Substitutions in a nanobody against a GRAM domain-containing protein

The target is a GRAM domain-containing protein from Bacteroidota: MRINLKANEVVIKATDTLHTSGTDETKGKLIMTNQRLYFKSLKSGEDHRNFEILPGEIRDILFYNVLSIIPRGLDLVTSDGKKLRFSMKNRKEWCRQIALMG

The starting nanobody, numbered sequentially along its chain, is: EVQLLESGGGEVQPGGSLRLSCAASGFTFSTYMMSWYRQAPGKQREWVSHILGSGETLYAESVKGRFTISRDNAKNTLYLQMSSLRAEDTAVYYCARANGGGGGGGYVWGQGTLVTVKP

Backbone model:
């Protein structure tokens, strides 16, 4: 784990993910802790692509599919209107766990 | 300014029903997911339900099948229909919205409405 955990912070779950913002796609891990979500890029030398998402920054969550019907993941819509897309299994459980962080 | 005003709480017998409302103002309601939380005396705040901007709904396991969240975007109003109420549902119920930035995480909370299920 390459993230610096805060005091009393524990990892709850993590998944390999394809993160998309605009036209950029980055393979990495999405990590949920009891305090935040964190995206970590898999490429070495790309630490500036890493970021955290606090639960209060999430304005909405959208589920997305491929081929219109096959679940693929979710978009986190942040307060500024950006969509941060993450592929994952069990997207409803990720959404439920995000609610529990708040 | 963002405001969330809950109403509809009261006393009810076990097995009874109540509908809570939350009037929202000061923001574009339809672009935010909305939530209900509750806090029983002496306990931590507990998530009850989300409704996403898409209309997708999610529930805590303790309320599945008994509570229904809904929204009316034209009236800027969030609802929680509660049925089959139990004593353990006694709590102050809060409407919540994600804070949405401003240099910090967290939620915008209403003042709460008390639901008491008499034993």
């Amino acid at each position: 784990m390459r993230i610096n955990l805060k005091a009393n912070e524990v990892v709850i779950k993590a998944t390999d993910t394809l993160h998309t913002s605009g036209t950029d796609e980055t393979k990495g891990k999405l990590i949920m802790t009891n305090q935040r979500l964190y995206f970590k890029s898999l490429k070495s030398g790309e630490d500036h692509r890493n970021f955290e998402i606090l639960p209060g920054e999430i304005r909405d969550i959208l589920f997305y599919n491929v081929l219109s019907i096959i679940p693929r993941g979710l978009d986190l819509v942040t307060s500024d209107g950006k969509k941060l897309r993450f592929s994952m299994k069990n997207r409803k459980e990720w959404c439920r766990q995000i609610a529990l962080m708040g | 300014e963002v405001q969330l005003l809950e109403s509809g709480g009261g006393e009810v017998q076990p097995g009874g029903s109540l509908r809570l409302s939350c009037a929202a103002s000061g923001f574009t309601f339809s672009t935010y997911m909305m939530s209900w939380y509750r806090q029983a005396p002496g306990k931590q705040r507990e998530w009850v339900s989300h409704i996403l901007g898409s209309g997708e709904t999610l529930y805590a396991e303790s309320v599945k099948g008994r509570f229904t969240i809904s929204r009316d975007n034209a009236k800027n109003t969030l609802y929680l229909q509660m049925s089959s109420l139990r004593a353990e549902d006694t709590a102050v119920y809060y409407c919540a919205r994600a804070n949405g930035g401003g240099g910090g995480g967290g939620y915008v909370w209403g003042q709460g409405t008390l639901v008491t299920v008499k034993p």

All structures and outcomes described here are computed predictions, plausible but not verified by measurement.

1. Here G100P keeps predicted binding about steady, and the starting design remains the running best. The CDR3 glycine only grazes target G56, and proline finds no lasting partner, although binder G101 gains a backbone hydrogen bond to that target residue. Position 100 seems to have little contact to lose.

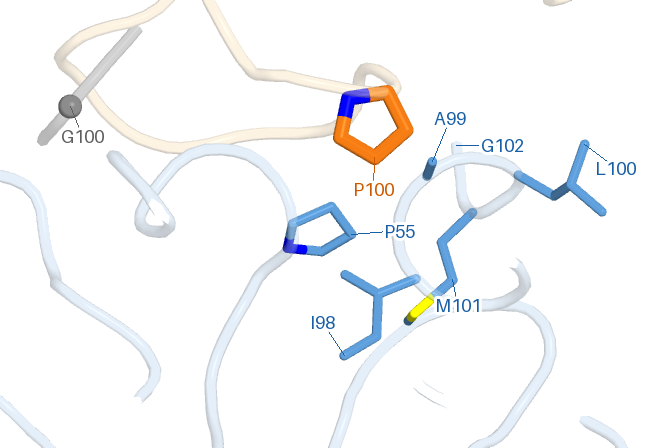
G100P near target P55, I98 and A99, with the old binder laid onto the new pose, the old side chain gray, the new one orange and target residues blue. In every panel, a dashed line is a polar contact in that particular model; the text follows the consensus of the predictions, so the two can differ.

2. With G53Y and G106I in place, the binder is predicted to underperform the running best by a wide margin. Beforehand, the G53 backbone hydrogen-bonds to target D60 and G106 brushes target G56; afterwards, the binder has no reliable placement. Either bulky side chain may crowd a space that glycine fits.

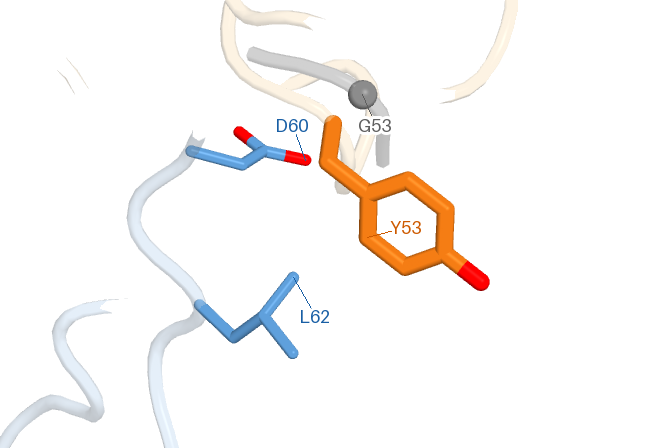
G53Y beside target D60 and L62, with the variant laid onto the earlier pose.

3. As a variant of the running best, Y32Q with M33Q is a far weaker predicted binder. In CDR1, Y32 rests against target R59, while M33 covers target I58, D60 and I61 and pairs its backbone with that of R59. The variant settles into no dependable pose, plausibly because polar glutamines replace this packing poorly.

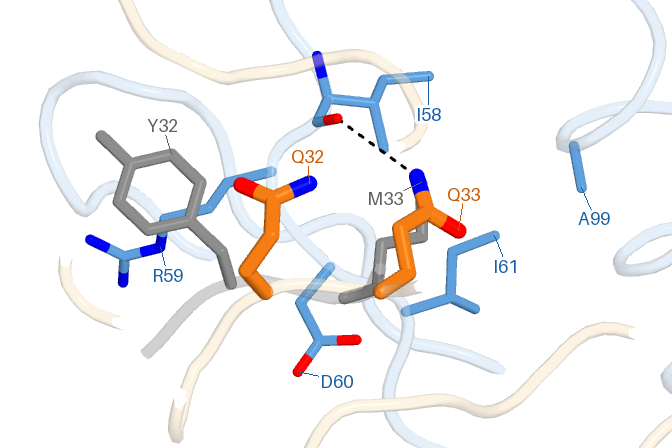
Y32Q and M33Q with target I58, R59, D60 and I61.

4. Grafting L52M onto the running best leaves its modelled grip essentially unchanged, and leucine stays. The longer CDR2 side chain keeps target I61 and reaches C95. The pose shifts, however: binder N99 gains a hydrogen bond to target G56, while binder Y37 and W47 lose contacts with target A99 and binder E56 loses its salt bridge to target K92. Gains and losses appear to cancel.

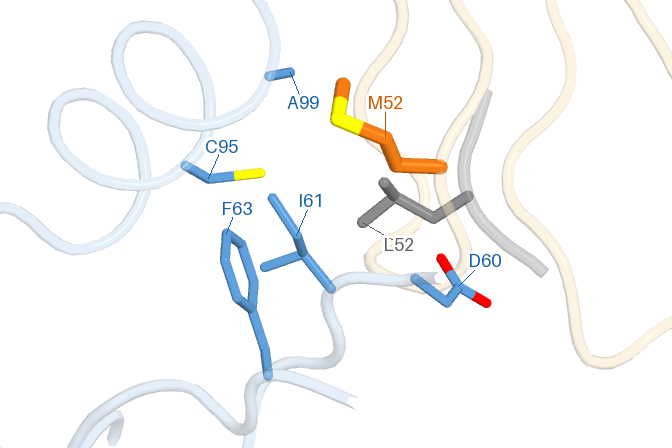
L52M among target I61, F63 and C95.

5. The G53S variant is a stronger predicted binder than the running best and takes its place. Serine preserves the backbone hydrogen bond from CDR2 to target D60 and adds another through its side chain. A small hydroxyl donor suits a nearby carboxylate, which probably explains the gain.

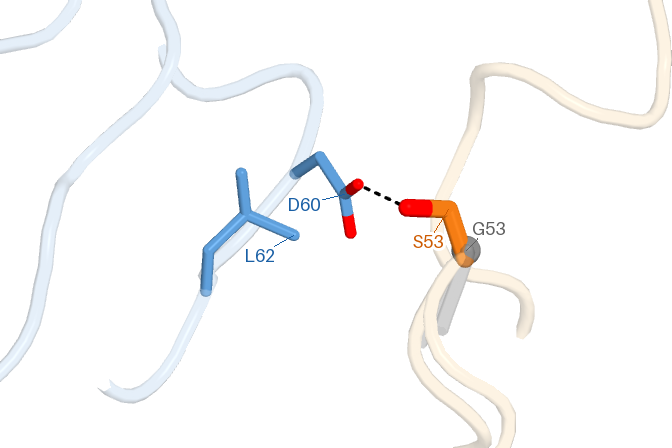
G53S beside target D60 and L62.

6. If T31S and E56P go ahead, the running best is expected to remain the better binder. Position 31 in CDR1 loses its backbone hydrogen bond to target R59. In CDR2, proline still meets target F63 but has no charge to pair with target K92. Either loss could account for the decline.

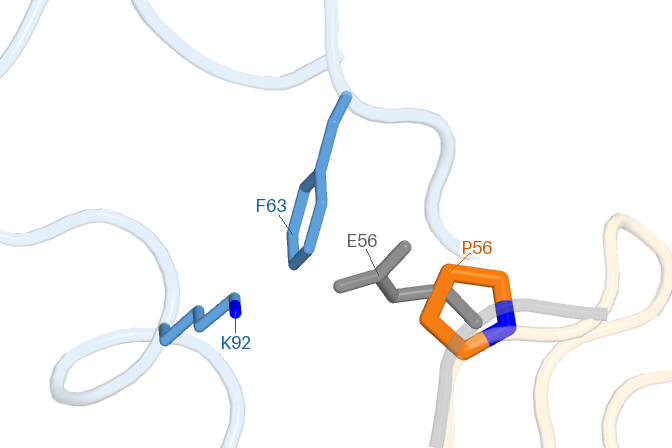
E56P with target F63 and K92.

7. Here Y32D and N99P raise predicted binding, and both are carried forward. Aspartate maintains contact with target R59 and adds a salt bridge that tyrosine cannot make. In CDR3, position 99 leaves R59 for the nonpolar target residues I58 and I98. Binder G103 gains a backbone hydrogen bond to target G56, while binder T31 loses its bond to R59. This variant alone cannot divide the credit.

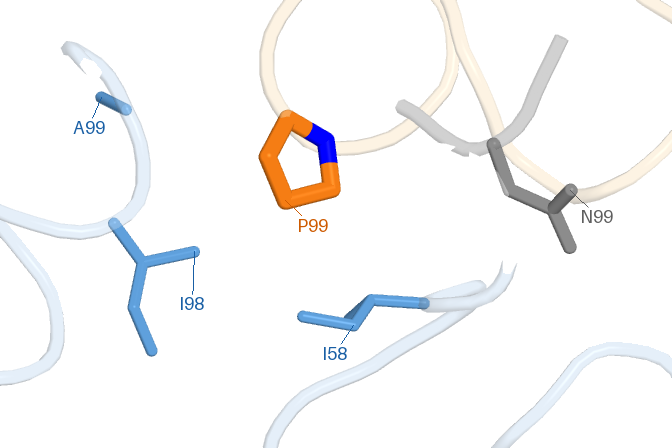
N99P near target I58, I98 and A99, with the old binder laid onto the new pose.

8. With L58V and G102N in place, the binder underperforms the running best in the model. The CDR2 leucine spans target F63, K92, C95 and R96, whereas the shorter valine reaches only C95 and R96. Binder position 102 gives up a faint contact with target G56, and binder P99 leaves target I58 and I98. Reduced packing is a plausible cause, though neither substitution is isolated.

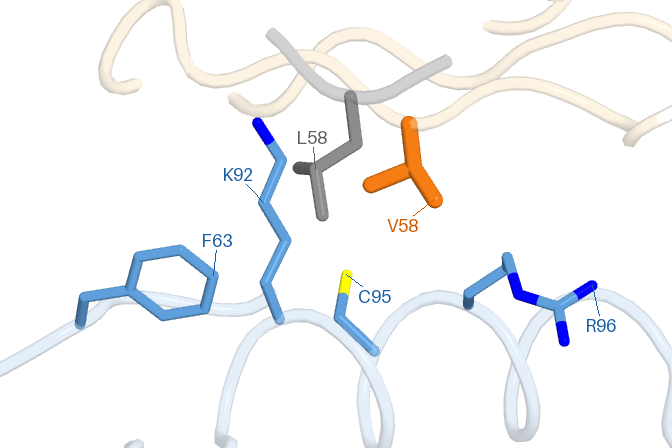
L58V with target F63, K92, C95 and R96.

9. As a variant of the running best, D32E with G104T is a weaker predicted binder. Glutamate still lies against target R59 but forms no salt bridge, suggesting that reach matters as well as charge. Threonine in CDR3 also forfeits the backbone hydrogen bond between G104 and target G56, so both substitutions may contribute.

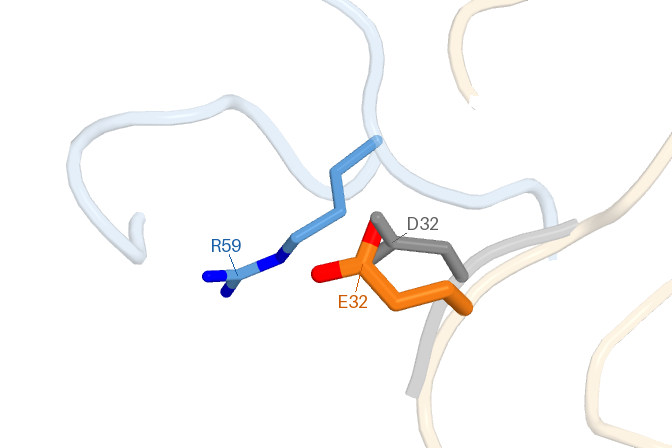
D32E beside target R59.

10. Grafting M33N and A98D onto the running best greatly loosens its predicted grip, leaving no trustworthy pose. M33 normally lies on target D60 and I61, and A98 of CDR3 on target R59. Asparagine lacks methionine's nonpolar reach, and aspartate may be costly to bury even near an arginine.

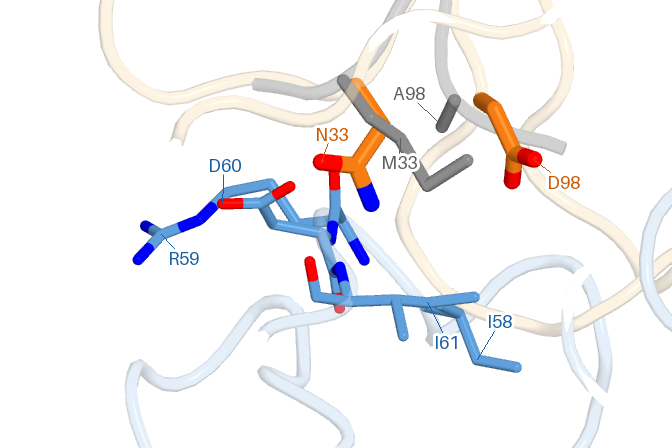
M33N and A98D near target I58 to I61, with the variant laid onto the earlier pose.

11. The variant carrying L58F and G103S is little different from the running best in computed binding and is not retained. Phenylalanine keeps target F63, K92 and C95 but lets go of R96. Serine keeps the backbone hydrogen bond to target G56 but loses the one to I58. New packing, including binder W47 on target L100 and binder L52 on target C95, may compensate.

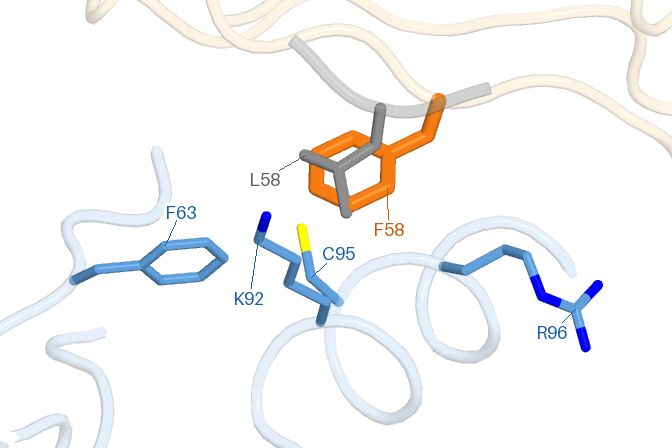
L58F with target F63, K92, C95 and R96.

12. If D32Y goes ahead, the running best is predicted to stay the better binder. Tyrosine touches target R59 without a salt bridge, the pose shifts, and binder G103 loses its backbone bond to target G56. Because this reversal changes nothing else in the sequence, it shows that aspartate itself helps in this background, probably through charge pairing.

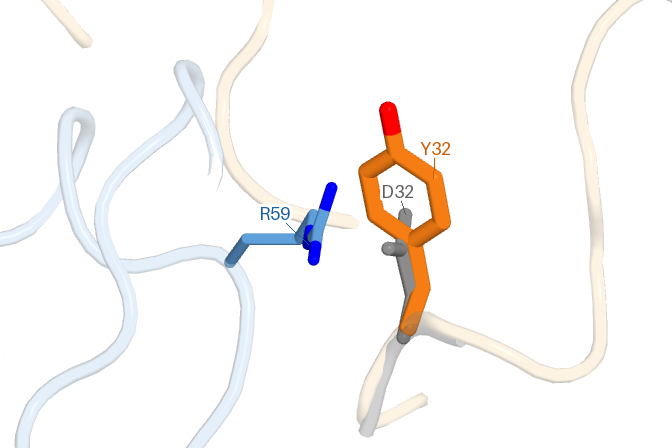
D32Y beside target R59.

13. Here D32Y and G103S lower predicted binding. The salt bridge to target R59 again disappears, and position 103 loses its backbone bonds to target G56 and I58. The same serine holds on to G56 in variant 11, so its contacts seem to depend on the rest of the binder.

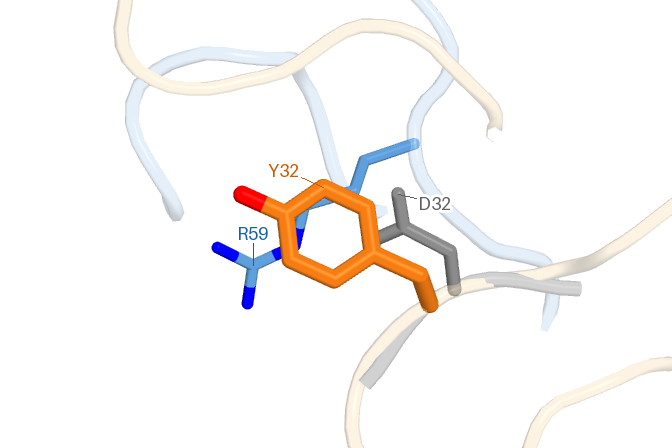
D32Y with target R59.

14. With D32Y and E56F in place, the binder is expected to underperform the running best. The aromatic rings preserve contact, Y32 with target R59 and F56 with target F63 and K92, but both salt bridges vanish and the pose moves. Packing against these basic residues appears to be an incomplete replacement for pairing with their charges.

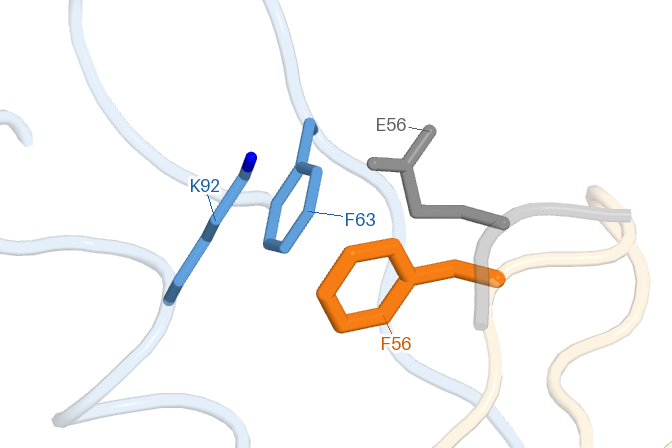
E56F with target F63 and K92.

15. As a variant of the running best, D32R is a much weaker binder in the model, with no credible pose. A positive side chain replaces the acid that pairs with target R59. Repulsion is the likely reason, and it fits the smaller penalty for neutral tyrosine.

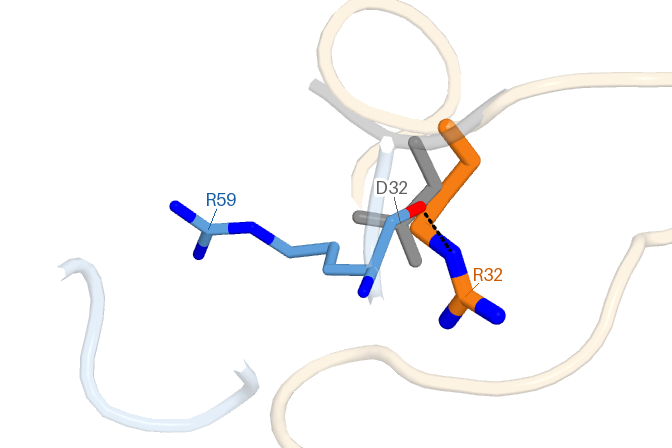
D32R beside target R59.

16. Grafting H50L and P99G onto the running best improves its predicted grip, and both are kept. Glycine trades proline's packing on target I58 and I98 for backbone hydrogen bonds to target G56 and S79; unlike proline, it is flexible and has an amide hydrogen to donate. Binder G103 and G104 release G56, while binder M33 gains target I58 and R59. In CDR2, leucine loses histidine's hydrogen bond to target C95 and only skims C95 and A99. Its contacts suggest no benefit, but the two substitutions are not tested apart.

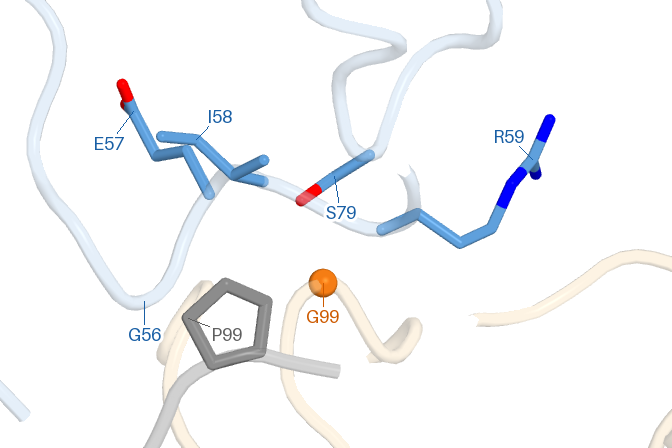
P99G near target G56, I58 and S79, with the old binder laid onto the new pose.

17. The S53H variant is a weaker predicted binder than the running best. Histidine keeps the backbone and side-chain hydrogen bonds to target D60 and adds packing against it, so the contacts do not explain the decline. The site may simply favor a smaller residue.

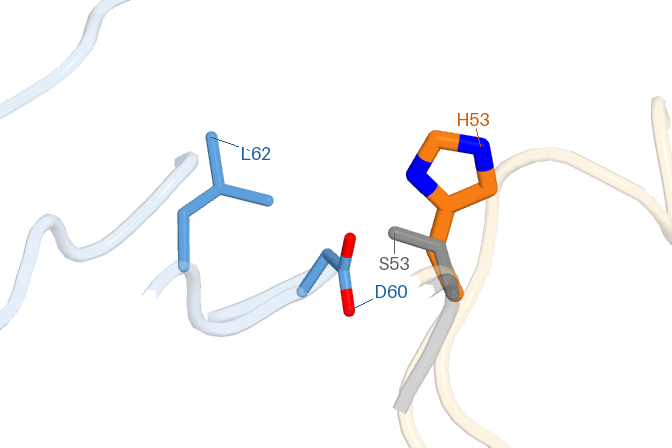
S53H beside target D60 and L62.

18. If M33N and L52Y go ahead, the running best is predicted to be the better binder by far. M33 spans target I58 to I61, and L52 meets target I61, F63 and C95; with both replaced, the binder cannot be placed with confidence. A polar amide and a bulky phenol may suit this largely nonpolar patch poorly.

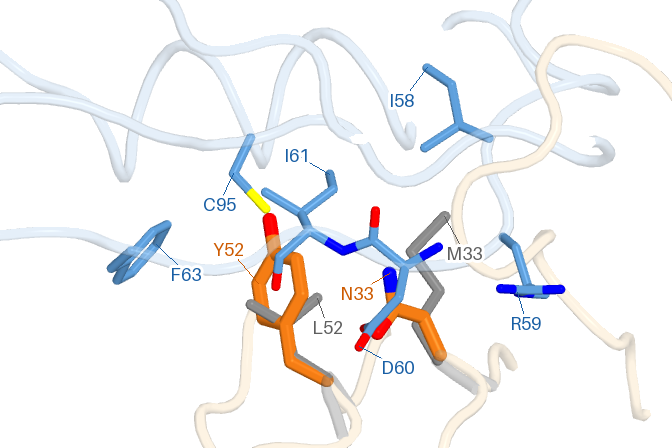
M33N and L52Y near target I58, I61, F63 and C95, with the variant laid onto the earlier pose.

19. Here R97Y and G100N lower predicted binding. Tyrosine turns a glancing contact with target R59 into a hydrogen bond, and position 100 stays at the fringe of target S79. Elsewhere in CDR3, however, A98 and G99 lose their contacts with target G56, and Y107 leaves target P55. Disturbing the loop appears to cost more than the new bond returns.

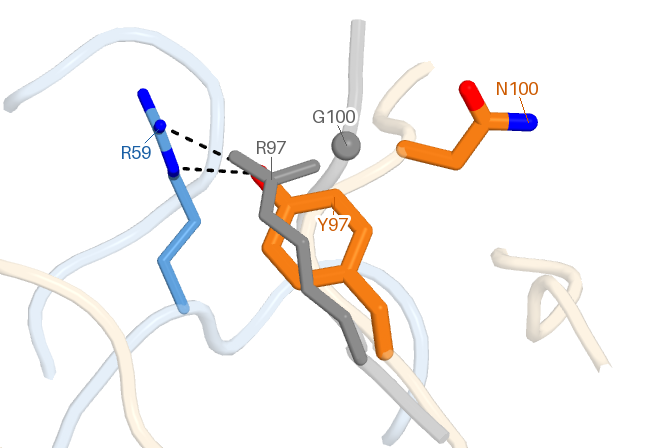
R97Y and G100N with target R59.

The best design overall is variant 16, which carries Y32D, H50L, G53S and N99G relative to the start. It has a confidently modelled interface and is predicted to bind far better than the starting nanobody. Its sequence is: EVQLLESGGGEVQPGGSLRLSCAASGFTFSTDMMSWYRQAPGKQREWVSLILSSGETLYAESVKGRFTISRDNAKNTLYLQMSSLRAEDTAVYYCARAGGGGGGGGYVWGQGTLVTVKP

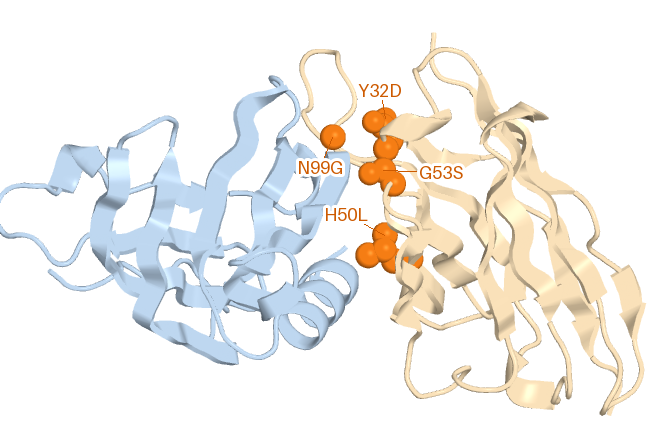
The final complex, with the target pale blue, the binder pale orange and the side chains that differ from the start as orange spheres.

The predictions favor a binder that follows the target strand from R59 to F63. Aspartate at binder position 32 pairs with target R59, and serine at 53 hydrogen-bonds to target D60; single substitutions support both choices. Binder M33 supplies backbone pairing and nonpolar cover along the same strand. Every variant that replaces it fares far worse, although each carries a second substitution. At binder position 52, leucine or methionine serves against target I61.

Around this core, the predictions favor glutamate at binder position 56 opposite target K92 and a large nonpolar residue at 58, both inferred from paired substitutions. Framework Y37 and W47 meet the target helix around A99. In CDR3, glycine at 99, favored together with leucine at 50, offers its backbone to target G56 and S79, while Y107 rests on target P55, G56 and G102.

The predictions disfavor a positive charge at binder position 32, polar replacements for M33, rings at 53, loss of the salt bridges, and CDR3 changes that pull the loop away from target G56. An added contact is no assurance of stronger predicted binding, particularly when established ones are displaced.